Biochemist: What is the target, and where does the binder sit?

Structural biologist: It is a DUF3892 domain-containing protein from Lactobacillaceae, possibly just one domain of it. The binder is a nanobody, and the site spans a helical face, a strand near the C-terminus and neighboring loop residues.

Biochemist: Here are the sequences, each numbered sequentially, without an antibody numbering scheme.

Target: MSENVFFNPGQAVASSFDYHEAYVAAKIYRQKNNHELLLVQEKGTGKPYYVFDAAATKDNNQPTKNYHLVNRLK

Starting nanobody: QVKLQESGGGLVQPGESLTLSCAVSVRIDSNAEFGWYRQAPGKQREMVASILYGFPPFYLDSVKGRFTVSRDNTKNTVKLQMNSLKPEDTAIYYCNADTDYDGRLHEYWGQGTQVTVSS

Predicted complex (target, then binder):
């Protein structure tokens, strides 16, 4: 079952239209920060992939966006 | 529990080749990602190559055209062919995997194998 997650788009640590490139960026980020990362995609055709830190604090004054969760990288 | 064991490191001269192998303790899932990392003394560990089924491999710019990552699902191994080795390639090389467990991708590391390219 797919999962929806909500993040401020400005909190993304990486993005790419290529899934493997986004995945690699997430792995490199994880090397430097021992945090769980979420690899997500906007709903719709042809949308890029984004990487978020699962611990990112949502700013109540900033809009969040709904993303489809693709993978969790622990 | 996934275990990774590297082999194939050694001492070589510049311009020579080595093949590193990584034995994987469980059947390789088609969705698993495998990578090779290296760490030279006093430096941060860096990703050298990444292989994910269905996608072109990723390579660090300084090794593109010289290194080739591949996987052999029948032998449960991942390989790194290193050609035209240079002294700056001297490092401990680590095998790394992300595999699905309980709906999450979990990271596993090997113990490392030393590659030394004499100056």
């Amino acid at each position: 079952m797919s999962e929806n997650v909500f993040f401020n788009p400005g909190q993304a640590v990486a993005s790419s239209f290529d899934y493997h490139e986004a995945y690699v960026a997430a792995k490199i980020y994880r090397q430097k920060n021992n945090h769980e990362l979420l690899l997500v995609q906007e709903k719709g055709t042809g949308k890029p992939y984004y990487v978020f830190d699962a611990a990112a604090t949502k700013d109540n004054n900033q809009p969040t966006k709904n993303y489809h969760l693709v993978n969790r990288l622990k | 529990q996934v275990k990774l064991q590297e082999s194939g490191g050694g001492l070589v001269q510049p311009g020579e080749s080595l093949t590193l192998s990584c034995a994987v303790s469980v059947r390789i899932d088609s969705n698993a990602e495998f990578g090779w990392y290296r760490q030279a003394p006093g430096k941060q560990r860096e990703m050298v190559a990444s292989i994910l089924y269905g996608f072109p491999p990723f390579y660090l710019d300084s090794v593109k055209g010289r290194f080739t990552v591949s996987r052999d699902n029948t032998k449960n191994t991942v390989k790194l062919q290193m050609n035209s080795l240079k002294p700056e390639d001297t490092a401990i090389y680590y095998c790394n995997a992300d595999t699905d467990y309980d709906g999450r991708l979990h990271e596993y590391w090997g113990q490392g194998t030393q590659v030394t390219v004499s100056s």

What is the evidence, and how do they meet?

Structural biologist: All structures and binding changes here are computed by a predictive model, not measured. The nanobody's CDR2 lies against target Tyr19, His20 and Val24. CDR1 and CDR3 meet Tyr23 and Lys27, and CDR3 also reaches Arg30, Glu36 and the stretch from Asn71 to Lys74. Mutations are always in the nanobody, and each round is compared with the current lead, initially the starting design.

Biochemist: What does Leu52Val/Phe58Tyr do in CDR2?

Structural biologist: It is predicted to destabilize the complex, and the starting design stays. Leu52 rests against target Tyr19 and His20, and Phe58 against Val24, but the variant has no reliable pose. Valine's shorter reach might matter, though the two mutations cannot be separated.

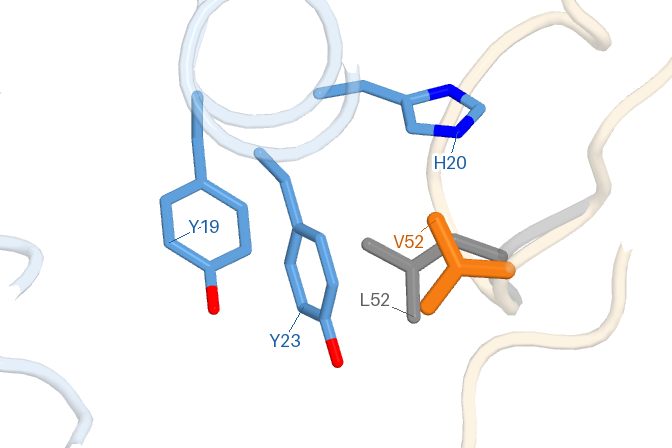
Leu52Val, overlaid on the earlier pose, near target Tyr19, His20 and Tyr23, with the old side chain gray, the new one orange and target residues blue. Here and below, any dashes link polar atoms that lie close in one sampled model; the description keeps to bonds found in a majority of the models.

Biochemist: And Gly54Asp/Asp100Lys/Gly103Asp?

Structural biologist: Predicted affinity rises, making this the current lead. None of the original residues contacts the target consistently, nor does Asp54 in CDR2. In CDR3, Lys100 now hydrogen-bonds to target Asn71, Asp103 grazes Arg72, and the unchanged Glu107 gains a salt bridge to Lys27. The added polar contacts plausibly help, but no single mutation can take the credit.

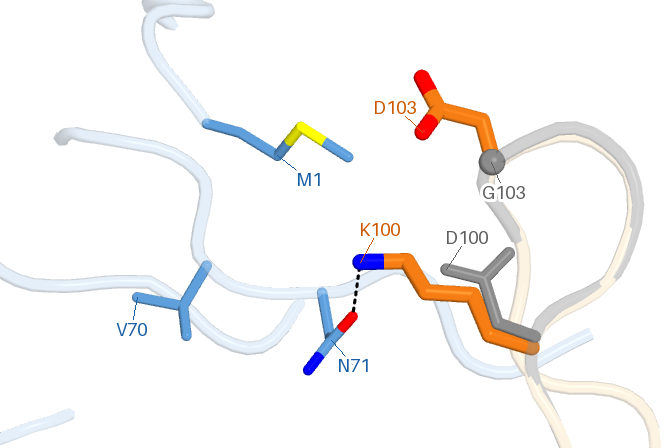
Asp100Lys and Gly103Asp with target Met1, Val70 and Asn71.

Biochemist: How does Leu105Val fare in CDR3?

Structural biologist: It is predicted to be harmful and is dropped. Leu105 nestles against target Tyr23, Asn71 and Leu73, with backbone hydrogen bonds to Arg72 and Lys74. Valine keeps those bonds and touches Arg72 but loses Tyr23, while the nanobody's His106 leaves Lys74. The smaller side chain probably fills this space less well.

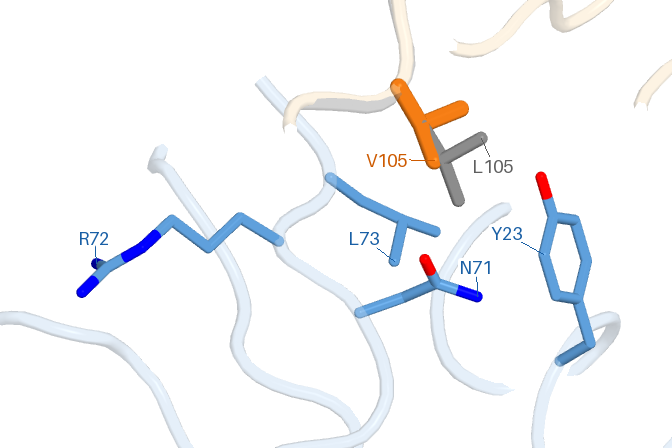
Leu105Val with target Tyr23, Asn71, Arg72 and Leu73.

Biochemist: What about Phe55Trp/Phe58Trp?

Structural biologist: The pair is predicted to be tolerated, without a gain, so the current lead stands. Like the phenylalanines, Trp55 covers target Tyr19 and His20, and Trp58 covers Val24. There seems to be room for larger rings, but they find no new partners.

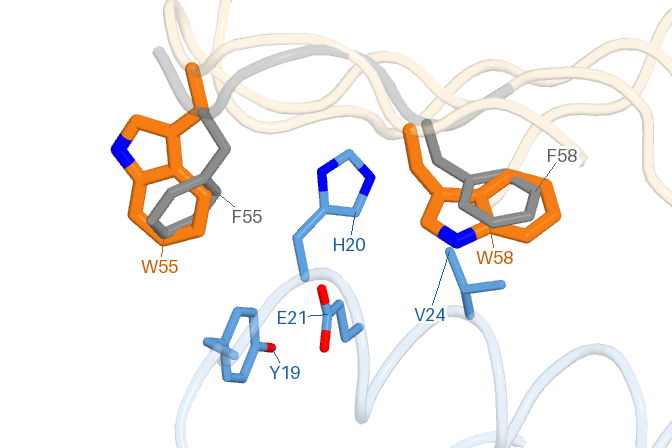
Phe55Trp and Phe58Trp with target Tyr19, His20, Glu21 and Val24.

Biochemist: What happens with Asp29Ser/Arg104Glu/His106Tyr?

Structural biologist: The modelled interface deteriorates, and none is kept. Asp29 in CDR1 has no stable contact to lose, whereas in CDR3 Arg104 forms a salt bridge with target Glu36 and His106 leans on Lys74. Reversing the charge facing Glu36 is a reasonable suspect, but the variant's placement is too uncertain to tell.

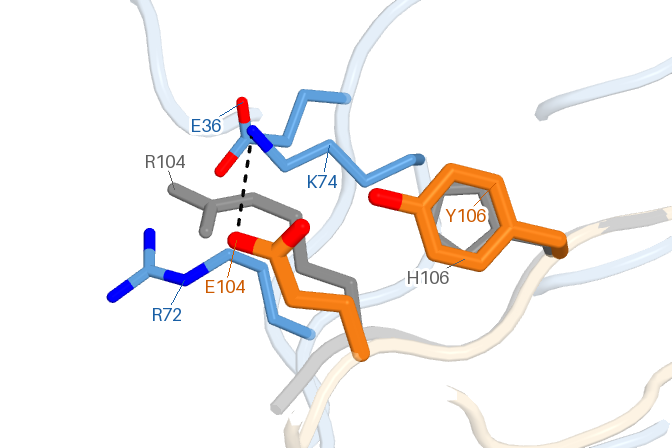
Arg104Glu and His106Tyr with target Glu36, Arg72 and Lys74.

Biochemist: And Arg104Glu/Leu105Val together?

Structural biologist: They are predicted to be damaging, leaving the current lead in place. Glu104 trades the salt bridge with target Glu36 for one with Lys74. Val105 loses Tyr23 and the backbone bond to Lys74, and His106 also loses Lys74. The new charge pair, even with a new contact from framework Met47 to target Ile28, apparently cannot compensate.

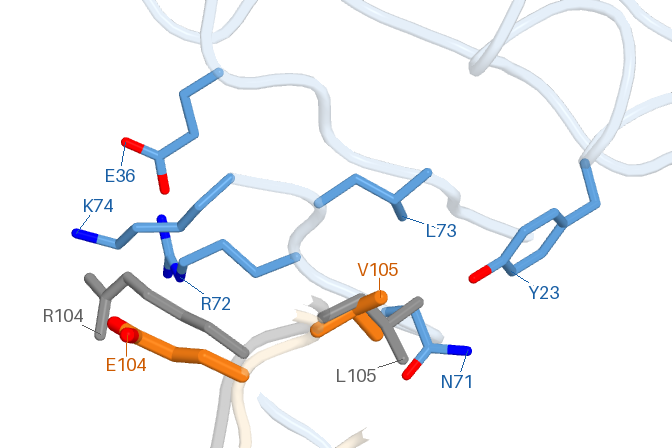
Leu105Val and Arg104Glu with target Tyr23, Glu36, Asn71, Arg72, Leu73 and Lys74.

Biochemist: What comes of Pro57Gly/Asp98Trp?

Structural biologist: Predicted affinity falls sharply, and the variant, which has no dependable pose, is discarded. Pro57 in CDR2 only brushes target His20, but Asp98 in CDR3 hydrogen-bonds to Tyr23 and forms salt bridges with Lys27 and Arg30. A bulky, neutral tryptophan cannot supply that charge. Glycine may also loosen CDR2, so the blame could be shared.

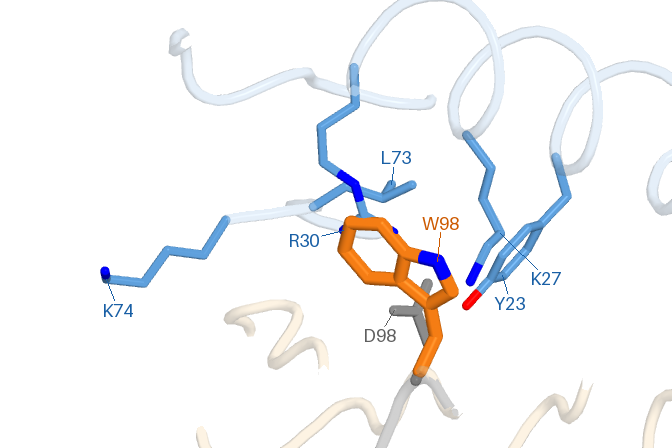
Asp98Trp, overlaid on the earlier pose, with target Tyr23, Lys27, Arg30, Leu73 and Lys74.

Biochemist: What does Arg104Glu do alone?

Structural biologist: It is predicted to destabilize the complex, so arginine stays. The new contacts are uncertain, but the cost now belongs to this position. Arg104 lies against target Arg72 despite their like charges, and I infer that its pairing with Glu36 outweighs that repulsion.

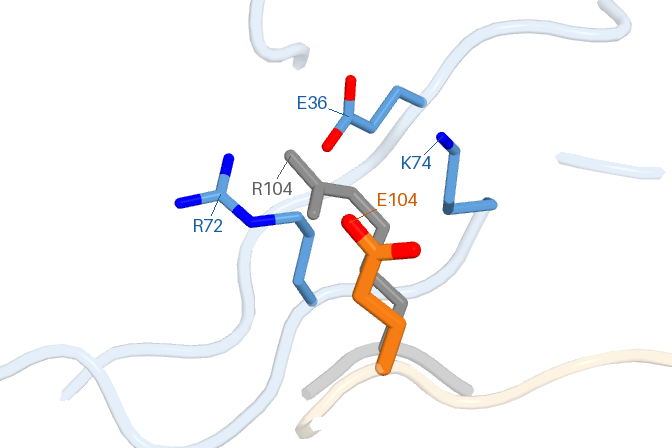
Arg104Glu with target Glu36, Arg72 and Lys74.

Biochemist: How about Ala32Glu/Phe58Tyr?

Structural biologist: This pair is predicted to be advantageous and joins the current lead. Glu32 in CDR1 just reaches target Tyr23, where alanine has no regular contact, and Tyr58 sits on Val24 as phenylalanine does. These small differences do not explain the gain. Still, Tyr58 can evidently be accommodated, which casts some suspicion on Leu52Val in the first round.

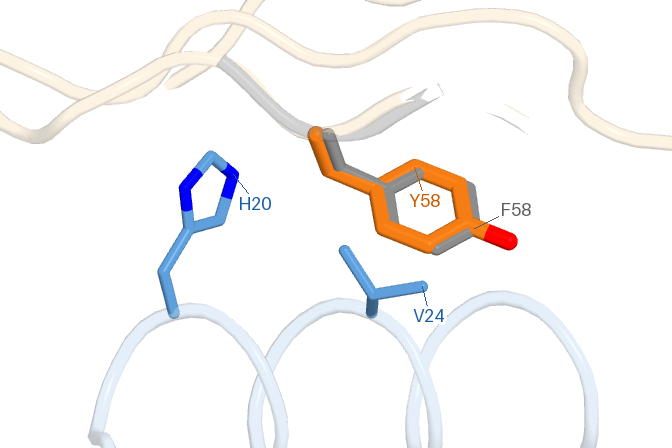
Phe58Tyr with target His20 and Val24.

Biochemist: What is the effect of Leu52Ile/Phe55Leu/Leu105Ile?

Structural biologist: The set is predicted to be harmless but no improvement, and is not adopted. Ile52 retains leucine's contacts with target Tyr19, His20 and Tyr23, while Leu55 only skims Tyr19 and His20. The nanobody's Glu33 packs less against Lys27. Ile105 keeps the backbone bonds but loses Tyr23, as valine does, so overall hydrophobic bulk may matter more there than that particular contact.

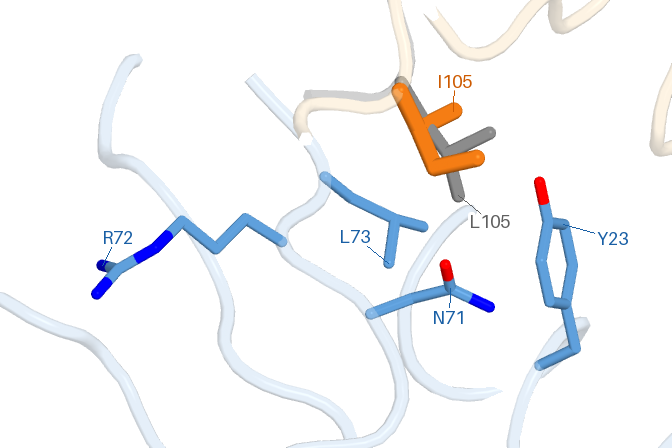
Leu105Ile with target Tyr23, Asn71, Arg72 and Leu73.

Biochemist: And Phe55Tyr?

Structural biologist: Predicted affinity is essentially unchanged, and Phe55 stays. Either ring lies against target Tyr19 and His20, and the added hydroxyl gains no hydrogen bond to the target.

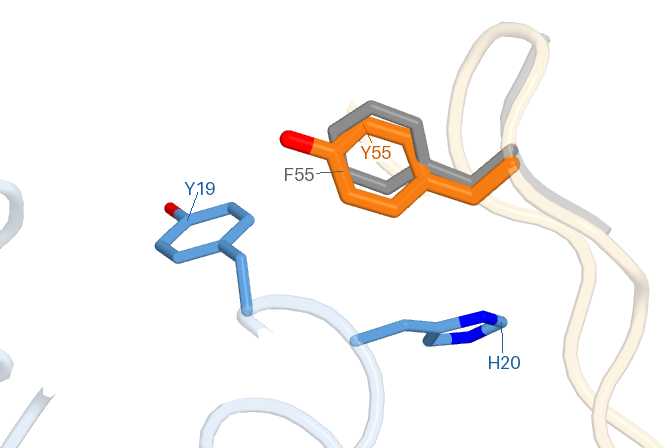
Phe55Tyr with target Tyr19 and His20.

Biochemist: Where does Ser50Arg/Tyr58Lys/Leu105Asp leave the design?

Structural biologist: It is predicted to be severely damaging and is set aside, with no trustworthy pose. In CDR2, the small Ser50 hydrogen-bonds to target His20 and Tyr58 covers Val24, while Leu105 in CDR3 contacts Tyr23 and Leu73. Arginine may crowd the first site, and charges probably suit the other, hydrophobic contacts poorly.

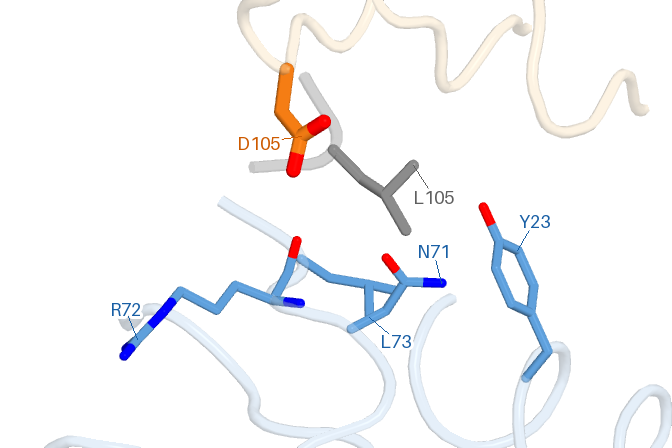
Leu105Asp, overlaid on the earlier pose, with target Tyr23, Asn71, Arg72 and Leu73.

Biochemist: What does Tyr58Leu change?

Structural biologist: The modelled interface improves, and this becomes the current lead. Tyrosine packs only against target Val24, whereas leucine also meets His20 and Glu21. Farther away, the nanobody's Tyr37 and Glu107 gain hydrogen bonds to Gln31, and the Leu105 backbone gains one to Arg30, although Met47 loses Lys27. The compact, branched side chain may let the whole nanobody settle better against the helix.

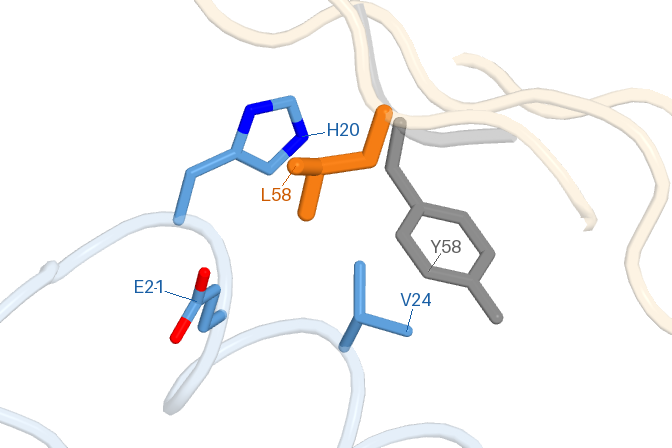
Tyr58Leu with target His20, Glu21 and Val24.

Biochemist: How does Glu33Phe/Phe55Tyr/Leu58Tyr compare?

Structural biologist: It is predicted to destabilize the complex greatly and is not kept. Phe33 in CDR1 still touches target Tyr23 and Lys27 but cannot make glutamate's salt bridge to Lys27. Tyr55 preserves its contacts, while Tyr58 loses Glu21. Framework Arg45 and Met47 gain contacts, but the links from Asp98 and Leu105 to Arg30 and Tyr37's hydrogen bond to Gln31 disappear. Losing the charge and undoing Leu58 probably both contribute.

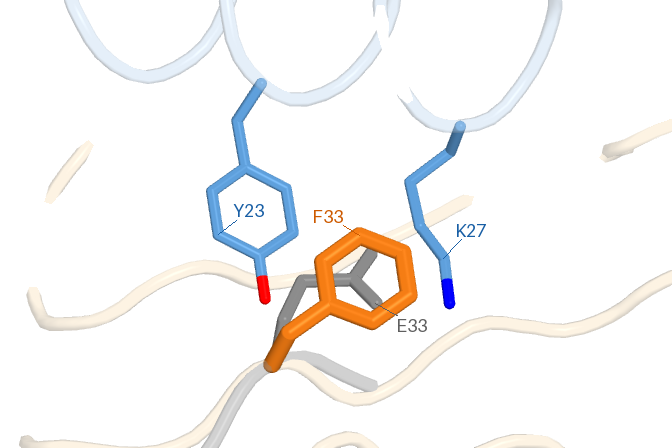
Glu33Phe with target Tyr23 and Lys27.

Biochemist: What about Asn96Leu/Leu105Phe/Glu107Leu in CDR3?

Structural biologist: The modelled interface deteriorates badly, so the current lead holds. Leu96 loses asparagine's hydrogen bond to target Lys27. Leu107 gives up the salt bridges to Lys27 and Arg30 and the hydrogen bond to Gln31. Phe105 still touches Tyr23 and Leu73 but loses its backbone bonds. The nanobody's Asp103 gains a salt bridge to Lys74, yet hydrophobic contact seems a poor substitute for this polar network.

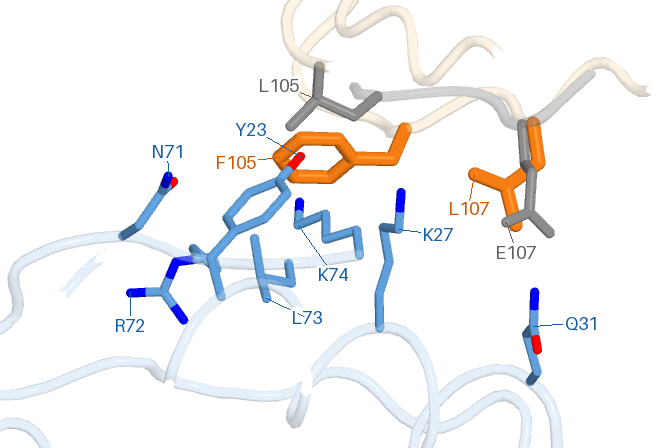
Leu105Phe and Glu107Leu, with the old binder overlaid on the new pose, near target Tyr23, Lys27, Gln31 and Asn71 to Lys74.

Biochemist: And Ser50Leu/Phe55Pro/Leu58Trp in CDR2?

Structural biologist: These are predicted to be very harmful, and none carries forward. Leucine cannot make Ser50's hydrogen bond to target His20, proline removes the ring against Tyr19 and may distort the loop, and tryptophan replaces leucine's fit against His20, Glu21 and Val24. Without a credible pose, their shares are unknown, though Trp58 appears tolerated in the earlier pairing with Trp55.

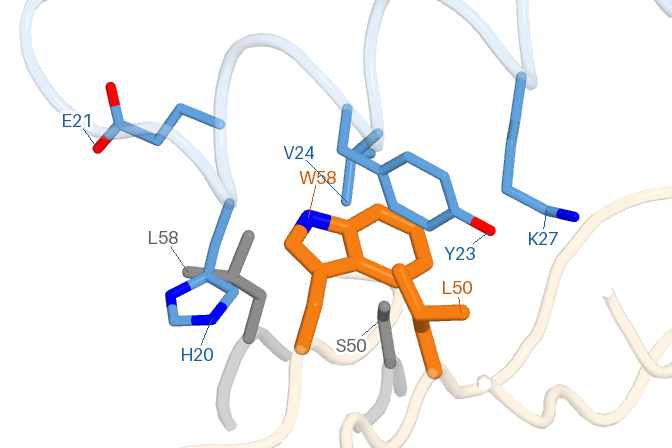
Leu58Trp and Ser50Leu with target His20, Glu21, Tyr23, Val24 and Lys27.

Biochemist: What follows from Glu33Gln/Leu105Tyr/Glu107Trp?

Structural biologist: Predicted affinity falls steeply, and the current lead is retained. Gln33 hydrogen-bonds to target Lys27 in place of a salt bridge, and Trp107 merely rests on Gln31, abandoning Lys27 and Arg30. Tyr105 hydrogen-bonds to Asn71 but loses Tyr23 and the backbone bond to Arg72. The nanobody's Asp103 again pairs with Lys74, while its Tyr37 leaves Gln31. Removing both acids is a likely cause, although the extra bulk could also contribute.

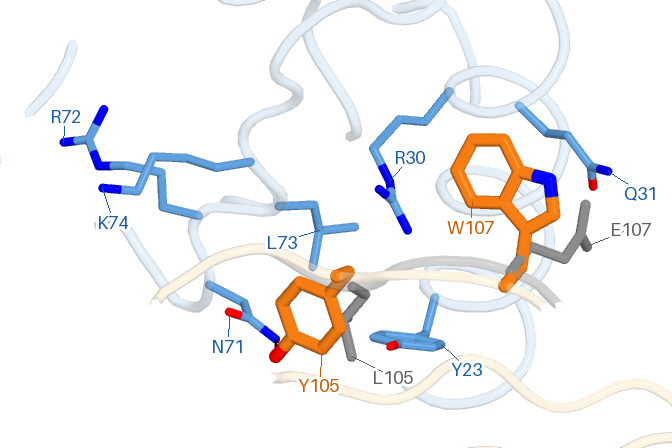
Leu105Tyr and Glu107Trp, with the old binder overlaid on the new pose, near target Tyr23, Arg30, Gln31 and Asn71 to Lys74.

Biochemist: Which design is best overall?

Structural biologist: The one from the Tyr58Leu round, carrying Ala32Glu/Gly54Asp/Phe58Leu/Asp100Lys/Gly103Asp relative to the start. It is predicted to bind far better than the starting nanobody, with moderate confidence in the modelled interface.

Final nanobody: QVKLQESGGGLVQPGESLTLSCAVSVRIDSNEEFGWYRQAPGKQREMVASILYDFPPLYLDSVKGRFTVSRDNTKNTVKLQMNSLKPEDTAIYYCNADTKYDDRLHEYWGQGTQVTVSS

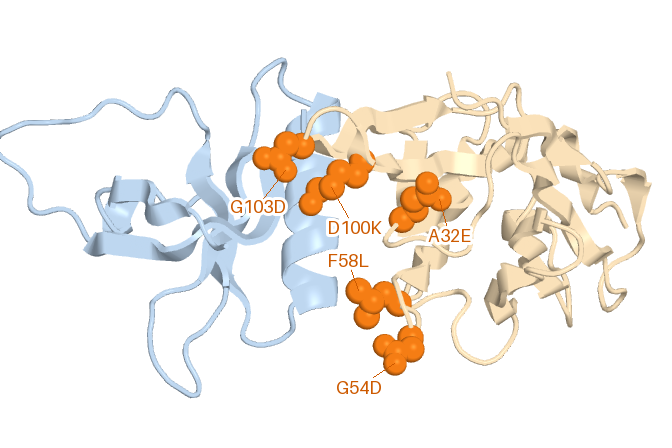
The whole final complex, with the target pale blue, the nanobody pale orange and side chains that differ from the start as orange spheres.

Biochemist: So what does this target want from a binder?

Structural biologist: The predictions favor acidic and polar side chains around target Lys27, Arg30 and Gln31, supplied by the nanobody's Glu33, Asp98, Glu107, Asn96 and Tyr37. Every variant that removes one of those acids is predicted to be much weaker, though each carries other mutations too.

Against target Tyr19, His20 and Val24, they favor hydrophobic side chains at nanobody positions 52, 55 and 58. Position 55 accepts several shapes, while 58 prefers leucine to tyrosine. The small, polar Ser50 beside His20 appears worth keeping.

At the strand, they favor a leucine-sized hydrophobic residue at 105 with its backbone bonds intact, and Arg104 facing target Glu36. Lys100 reaching Asn71 may help as well. The modelled results argue against shrinking 105 to valine, reversing the charge at 104, putting charges on the hydrophobic contacts, or trading the acids for hydrophobic bulk.